The starting design was a nanobody set against the strands and neighboring loops of an acetyltransferase from Proteus mirabilis.

Target sequence: MKCLTAIDKSIINNPFYVIDDKKLSIPVASGFLDLKTGFAEAIFTLPECMGKGYAGLILKQLQYEAKQRNFVQLFLDATPNAMLFYLKQGFTVLEEREYYSSLAQANLHCYRMYIDL

Starting nanobody: QVQLVESGGGLVQAGGSLRLSCAASRRIFRFYEIAWFRQAPGKEREFVAKINSNTGSTTYGDSVKGRFTISRDNAEYLVYLQMDSLKPEDTAVYYCAAARPEADWGNLDEIDYWGQGTQVTVSS

The two are predicted to dock like this:
């Protein structure tokens, strides 16, 4: 099991965080805060590293950054299969939404979720 | 169902002050950005001011910057527009509006809720 913590704030305008594998020096998880909307965006974990808590560490860092910037809430849009994970991270479902996916050429469901900071 | 209600409009002399209030439902107040727009006779609705529900950050239209102040009362779910140094050209119907955080406020079709409006008349 490899656990890396690396905080990178070099992304102009939107804080972007990466966890690197210390031995391999590669990113294994990432995500960013959209300062315009207050959303956690592009939460990613390498497939072979999933289930190891990396997304949770990214989310905790995004919550911290939002709080330091005086946000009172952090939002995200979760796919149905990720909703339970975000519930366990302390997020609350706000509403169900549909969005058009050009890849799927169909409307897909997501859940807008939030956490109070 | 009524989600936003404006109040506080009236007649005021040029150079005077007026405070508008927008009462919002708890859901709109917590989770939406709230803004003021105005519409003068024969004109399109014009952005006046908005306040970010998350940070409290404010943005103002060029014609009102420095004279108008938007603020929030978190206990009462109110958004205020304090209007100072009023001019006859500020005469309009003032609307409270709410949209989701990702909305483009320059596109009025993306605004989810509008109040019914309150008249402000500034006499010279």
């Amino acid at each position: 099991m490899k656990c890396l913590t690396a905080i990178d704030k070099s992304i102009i305008n939107n804080p972007f965080y990466v966890i690197d594998d210390k031995k391999l020096s590669i990113p294994v998880a990432s995500g960013f805060l959209d300062l315009k909307t207050g959303f956690a965006e592009a939460i990613f974990t390498l497939p072979e590293c999933m289930g190891k808590g990396y997304a949770g560490l990214i989310l905790k860092q995004l919550q911290y950054e939002a709080k330091q910037r005086n946000f009172v809430q952090l939002f995200l849009d979760a796919t149905p299969n990720a909703m339970l994970f975000y519930l366990k991270q302390g997020f609350t479902v706000l509403e169900e939404r549909e969005y058009y996916s050009s890849l799927a050429q169909a409307n897909l469901h997501c859940y807008r979720m939030y956490i109070d900071l | 169902q009524v989600q936003l209600v404006e109040s506080g409009g009236g007649l005021v002399q040029a150079g005077g002050s007026l405070r508008l209030s927008c009462a919002a439902s708890r859901r709109i107040f917590r989770f939406y950005e709230i803004a003021w727009f105005r519409q003068a006779p024969g004109k399109e609705r014009e952005f006046v001011a908005k306040i970010n529900s998350n940070t409290g950050s404010t943005t103002y239209g060029d014609s009102v910057k420095g004279r108008f102040t938007i603020s929030r009362d978190n206990a009462e779910y109110l958004v205020y527009l304090q209007m100072d140094s009023l001019k006859p050209e500020d005469t309009a119907v003032y609307y409270c509006a709410a949209a989701r955080p990702e909305a483009d406020w320059g596109n009025l079709d993306e605004i989810d809720y509008w109040g019914q409006g309150t008249q402000v008349t500034v006499s010279s």

Residues are numbered sequentially along each chain, not by an antibody scheme. In the nanobody's first binding loop, CDR1, Phe31 lay on a largely hydrophobic patch, while Arg27 and Arg30 paired with acidic target residues. Asn54 and Thr55 of CDR2 sat where a target loop meets a strand, and CDR3 contributed Arg100, Pro101 and Glu102. All structures and outcomes here are computed predictions, not laboratory measurements.

The first design combined Asn54→Ser and Thr55→Leu. Both original residues touched the target's Phe71, and Asn54 hydrogen-bonded to the backbone of Val72 and Gln73. Modeling suggested much looser binding than the start. No reliable pose emerged, so the cause could not be traced.

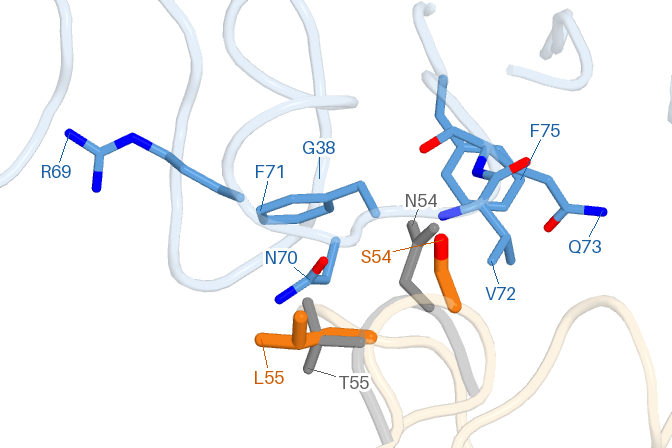
Asn54→Ser and Thr55→Leu overlaid on the earlier pose near Phe71, Val72 and Gln73, with old side chains gray, new ones orange and target residues blue. In every panel, a dashed line is a polar contact in that particular model; some don't hold up in repeat predictions, and the text doesn't count them.

Arg27→Tyr and Arg30→Gln replaced the salt-bridge partners of the target's Glu95 and Asp116. The predicted effect on binding was strongly unfavorable, and the nanobody could not be placed with confidence. Removing two positive charges opposite acidic residues may have been responsible.

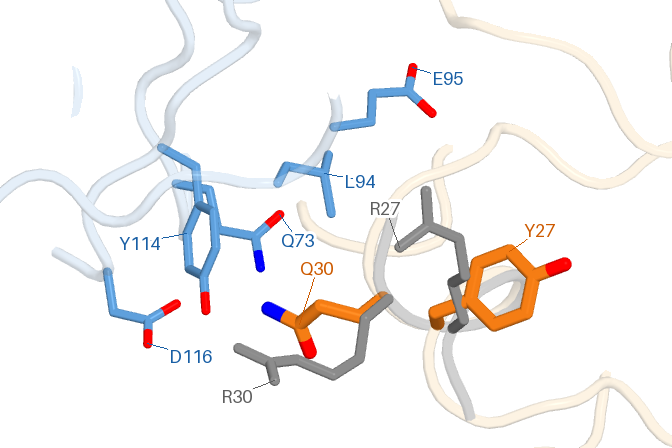
Arg27→Tyr and Arg30→Gln overlaid on the earlier pose near target Glu95 and Asp116.

Arg30→Lys changed only the partner of target Asp116. The variant looked like neither a better nor a worse predicted binder, so the start was retained. Lysine just grazed the target's Gln73 and Phe75, and both CDR1 salt bridges disappeared. The preserved charge, or new contacts made by CDR2, may have compensated.

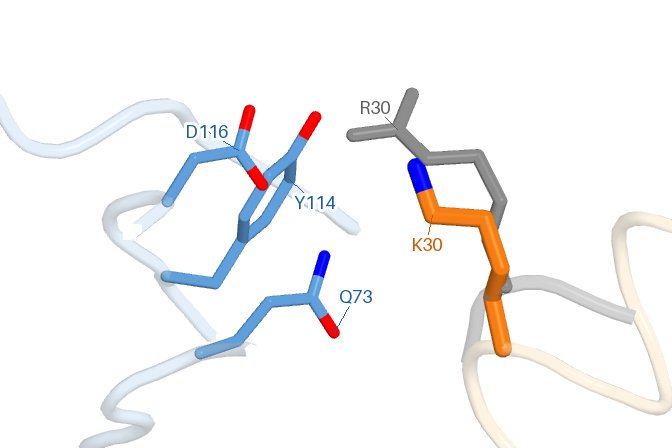
Arg30→Lys beside target Gln73, Tyr114 and Asp116.

Thr55→Met and Pro101→Asp came together. The threonine had rested on the target's Phe71, and the proline on its Thr37 and Phe39. The computed outcome was negative for binding. Methionine still reached Phe71, while aspartate made only faint contact. A charge may suit the proline's site poorly, though either mutation could be responsible.

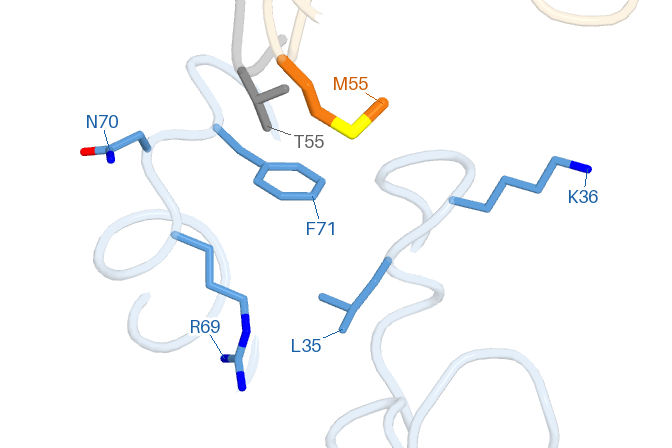
Thr55→Met near target Lys36 and Phe71.

Glu102→Ser replaced a residue that formed salt bridges with the target's Arg97 and Arg112. The modeled complex suggested looser binding. Short, neutral serine only brushed Arg112, and some CDR1 and CDR2 contacts also vanished. This basic patch probably favors an acidic partner.

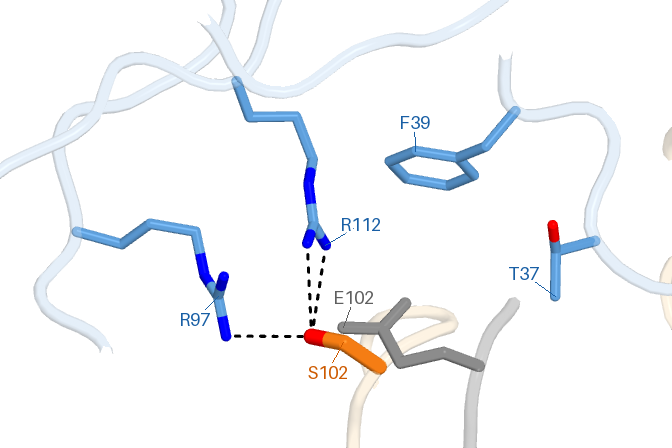
Glu102→Ser facing target Arg97 and Arg112.

The next design paired Ala99→Gly with Arg100→Tyr. Ala99 had no consistent target contact, while Arg100 formed a salt bridge with the target's Glu95 but lay near its positive Arg97 and Arg112. The binding prediction was favorable, making this the best design so far, and both mutations were carried forward.

Tyrosine lay against Glu95 and Arg97 and hydrogen-bonded to both, while glycine made no lasting contact. CDR2 contacts shifted too, with Thr55 gaining a hydrogen bond to the backbone of target Lys36. Reduced charge repulsion and a more flexible loop are both plausible reasons, which this design could not separate.

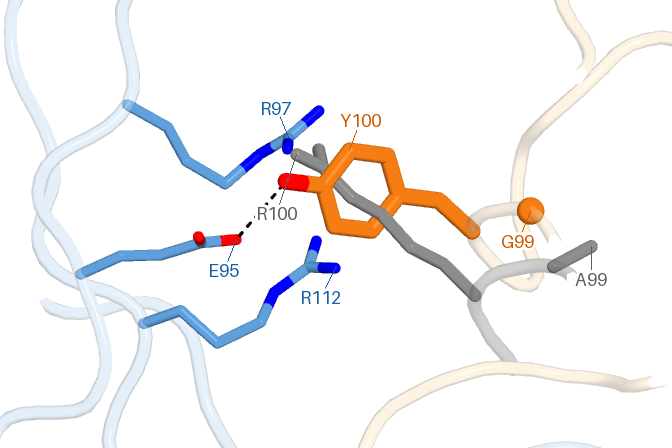
Ala99→Gly and Arg100→Tyr near target Glu95, Arg97 and Arg112.

Leu108→Lys altered a CDR3 residue with no stable target contact. In the prediction, the variant looked about as good a binder as the best design so far, and it was not kept. Lysine also stayed out of the interface, which probably explains the result.

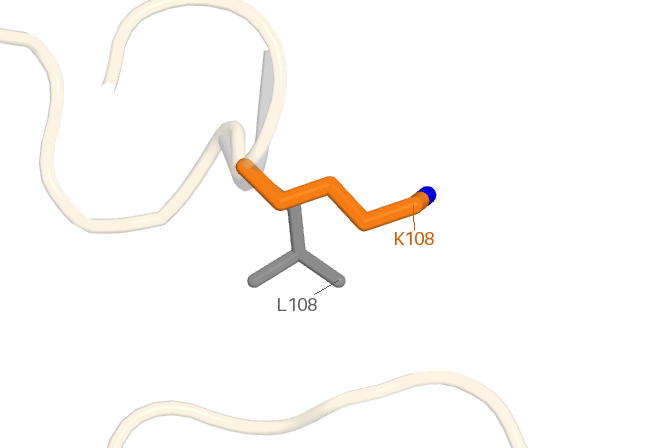
Leu108→Lys, with no target residue close enough to show.

Thr55→Ser removed a methyl group from a residue that now touched the target's Lys36, Thr37 and Phe71. The computed outcome was strongly negative for binding. Serine kept the backbone hydrogen bond and the Phe71 contact but lost the packing against Lys36 and Thr37, suggesting that the methyl group mattered for a snug fit.

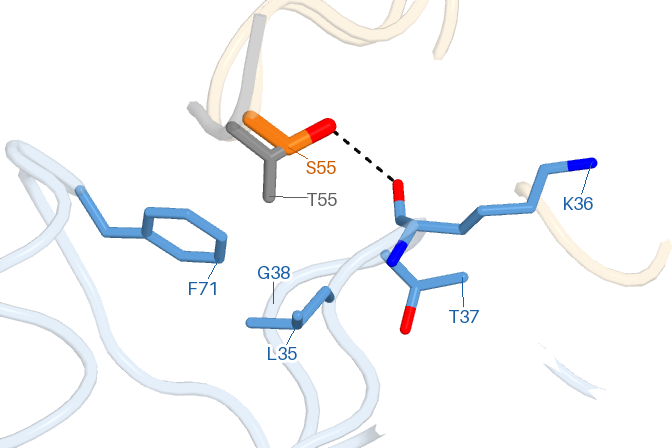
Thr55→Ser among target Lys36, Thr37 and Phe71.

Glu33→Asp and Thr55→His changed that same threonine along with a glutamate that only skimmed target Lys36. The model suggested far looser binding. Aspartate made no steady contact. Histidine stayed on the target's Phe71 but left Lys36 and Thr37, hydrogen-bonding to the Leu35 backbone instead. Losing threonine's fit may have hurt again, though the aspartate could share the blame.

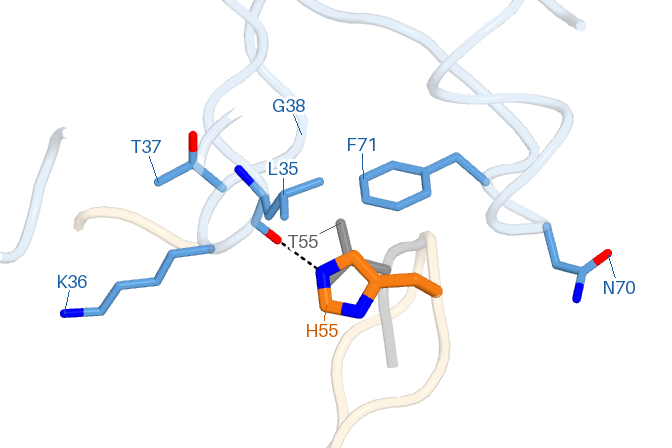
Thr55→His near target Leu35, Lys36, Thr37 and Phe71.

Tyr32→Arg replaced a CDR1 residue in only glancing contact with target Glu95. The predicted effect on binding was favorable, and this became the best design so far. Arginine formed a salt bridge with Glu95, its length and positive charge apparently turning a near miss into a useful pairing.

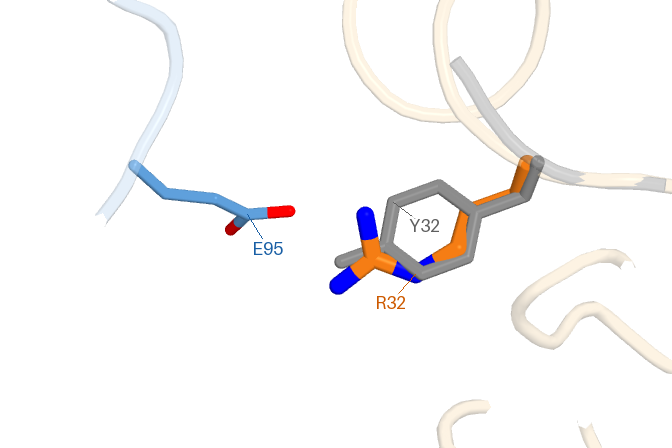
Tyr32→Arg beside target Glu95.

With Arg32 in place, Tyr100→Arg restored the original residue where tyrosine had touched the target's Glu95 and Arg97. The variant looked neither better nor worse in predicted binding, so tyrosine stayed. Arginine regained its Glu95 salt bridge along with its like-charged neighbors, effects that may offset each other. This cautions against crediting the earlier gain to tyrosine alone.

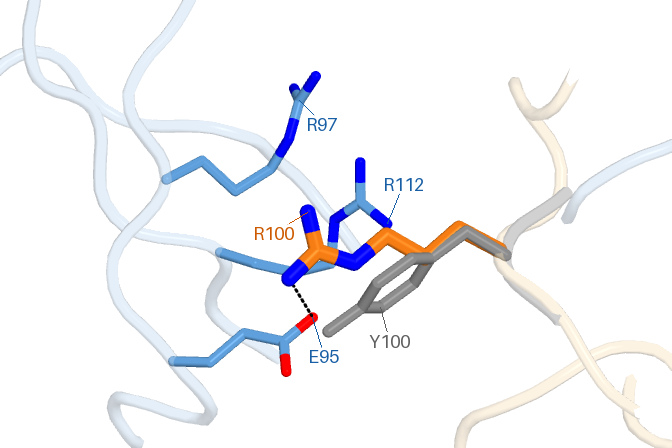
Tyr100→Arg near target Glu95, Arg97 and Arg112.

Phe31→Tyr added a hydroxyl to the ring nestled against the target's Phe75, Leu94 and Tyr114. The computed result was sharply negative for binding. The new ring kept Phe75 and Leu94 but lost Tyr114, perhaps because the patch could not accommodate a polar tip.

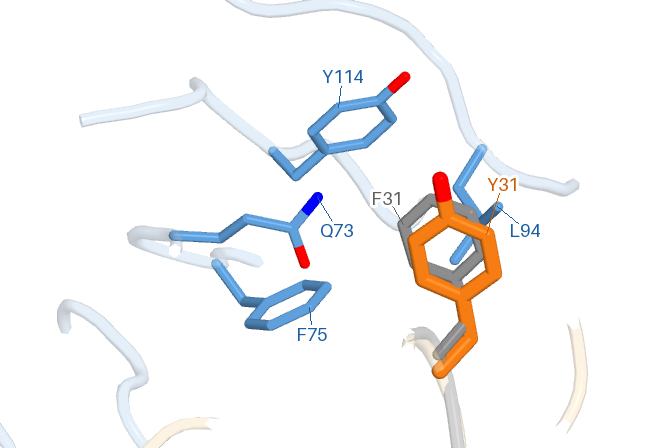
Phe31→Tyr at target Phe75, Leu94 and Tyr114.

Phe31→Trp put a larger aromatic group on the same patch. The modeled complex pointed to looser binding. Tryptophan kept all of phenylalanine's partners and added target Gln73, so the contacts alone do not explain the decline.

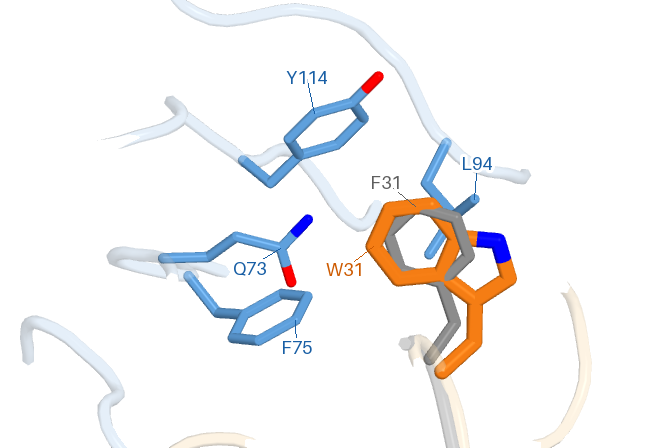
Phe31→Trp at target Gln73, Phe75, Leu94 and Tyr114.

Phe31→Val exchanged that ring for a small, branched side chain. The binding prediction was very unfavorable. Like tyrosine, valine touched the target's Phe75 and Leu94 but missed Tyr114. Hydrophobicity without enough reach seemed insufficient.

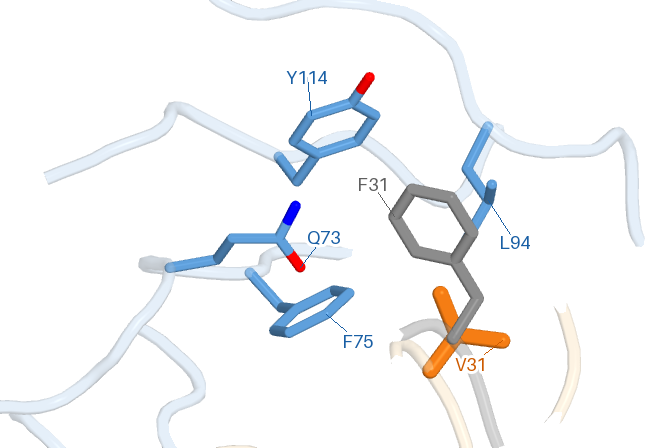
Phe31→Val near target Phe75, Leu94 and Tyr114.

Arg30→His revisited the salt bridge to target Asp116. The variant looked like a worse predicted binder than the best design so far. Histidine lost the bridge and only brushed the target's Gln73 and Phe75. Lysine had done the same without penalty, so histidine's mostly neutral state may matter, although the two were tested in different backgrounds.

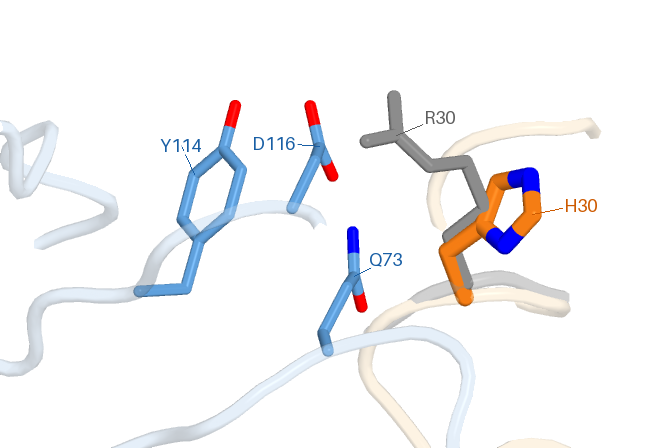
Arg30→His beside target Gln73, Tyr114 and Asp116.

Arg27→Lys changed a residue that by now only grazed target Leu94. The computed outcome was flat for binding, and arginine stayed. Lysine found no steady partner, consistent with a position that had little left to lose.

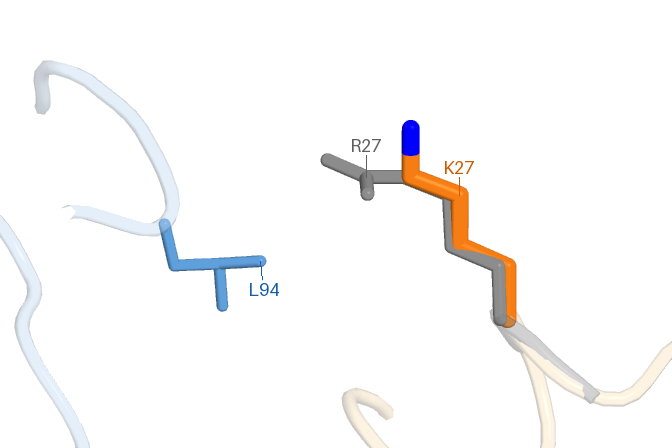
Arg27→Lys near target Leu94.

Ser57→Tyr enlarged a CDR2 residue that rested against target Lys36. The modeled complex suggested tighter binding, and this became the best design so far. Tyrosine kept Lys36 and also reached the target's Ile12, probably covering nonpolar surface that serine was too short to touch.

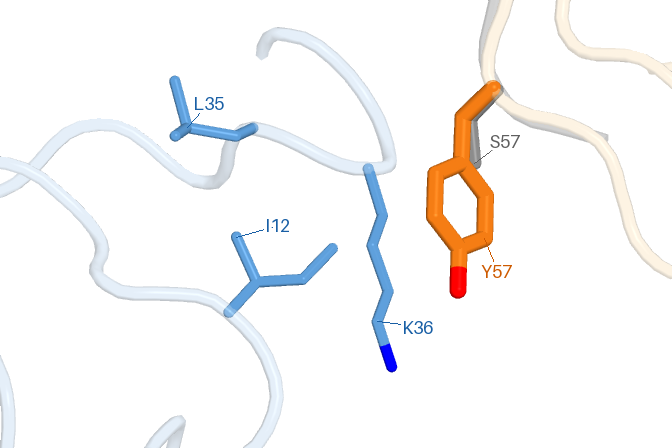
Ser57→Tyr beside target Ile12, Leu35 and Lys36.

Asn54→Leu and Thr55→Gln replaced two residues hydrogen-bonded to the target's backbone, the first at Val72 and Gln73 and the second at Lys36. The predicted effect on binding was strongly unfavorable, with no dependable pose to inspect. Leucine's side chain cannot hydrogen-bond and glutamine lacks threonine's compact shape, so either could have contributed.

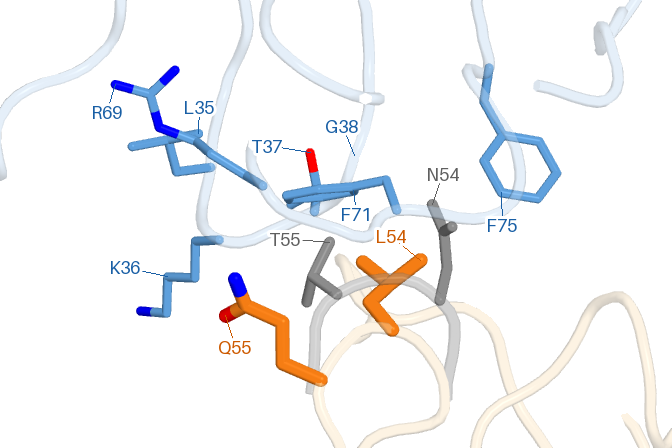
Asn54→Leu and Thr55→Gln overlaid on the earlier pose near target Lys36, Phe71 and Phe75.

The best design overall carried Tyr32→Arg, Ser57→Tyr, Ala99→Gly and Arg100→Tyr. It was predicted to bind far better than the start, with a confidently modeled interface.

Final nanobody: QVQLVESGGGLVQAGGSLRLSCAASRRIFRFREIAWFRQAPGKEREFVAKINSNTGYTTYGDSVKGRFTISRDNAEYLVYLQMDSLKPEDTAVYYCAAGYPEADWGNLDEIDYWGQGTQVTVSS

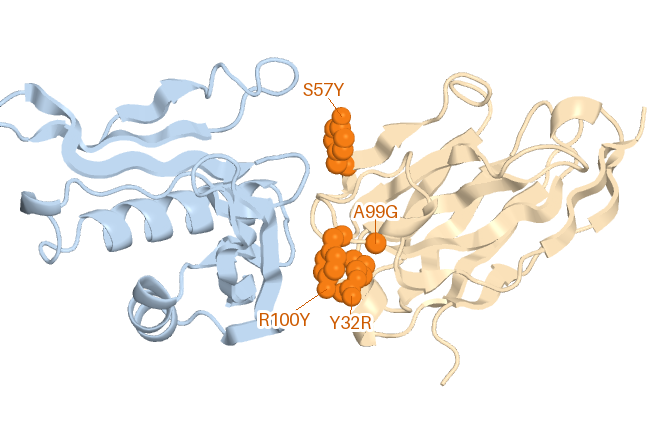
The whole final complex, with the target pale blue, the nanobody pale orange and side chains that differ from the start as orange spheres.

Against this target, the predictions favor closely fitted side chains supported by complementary charges. Binder position 31 prefers phenylalanine on the target's Phe75, Leu94 and Tyr114. Position 55 prefers threonine, which combines a hydrogen bond to the target backbone with tight packing. Its neighbor Asn54 also bonds to that backbone and Pro101 rests on target Thr37, though neither was changed alone. Tyrosine at 57 extends the interface to target Ile12.

The favored charges are positive at 30 and 32, facing the target's Asp116 and Glu95, and negative at 102, facing its Arg97 and Arg112. With Arg32 and Gly99 present, position 100 accepts tyrosine or arginine, while lysine at the peripheral positions 27 and 108 makes little difference. The predictions argue against shrinking, enlarging or adding a hydroxyl to Phe31, trimming Thr55 even to serine, and removing the charge at 30 or 102.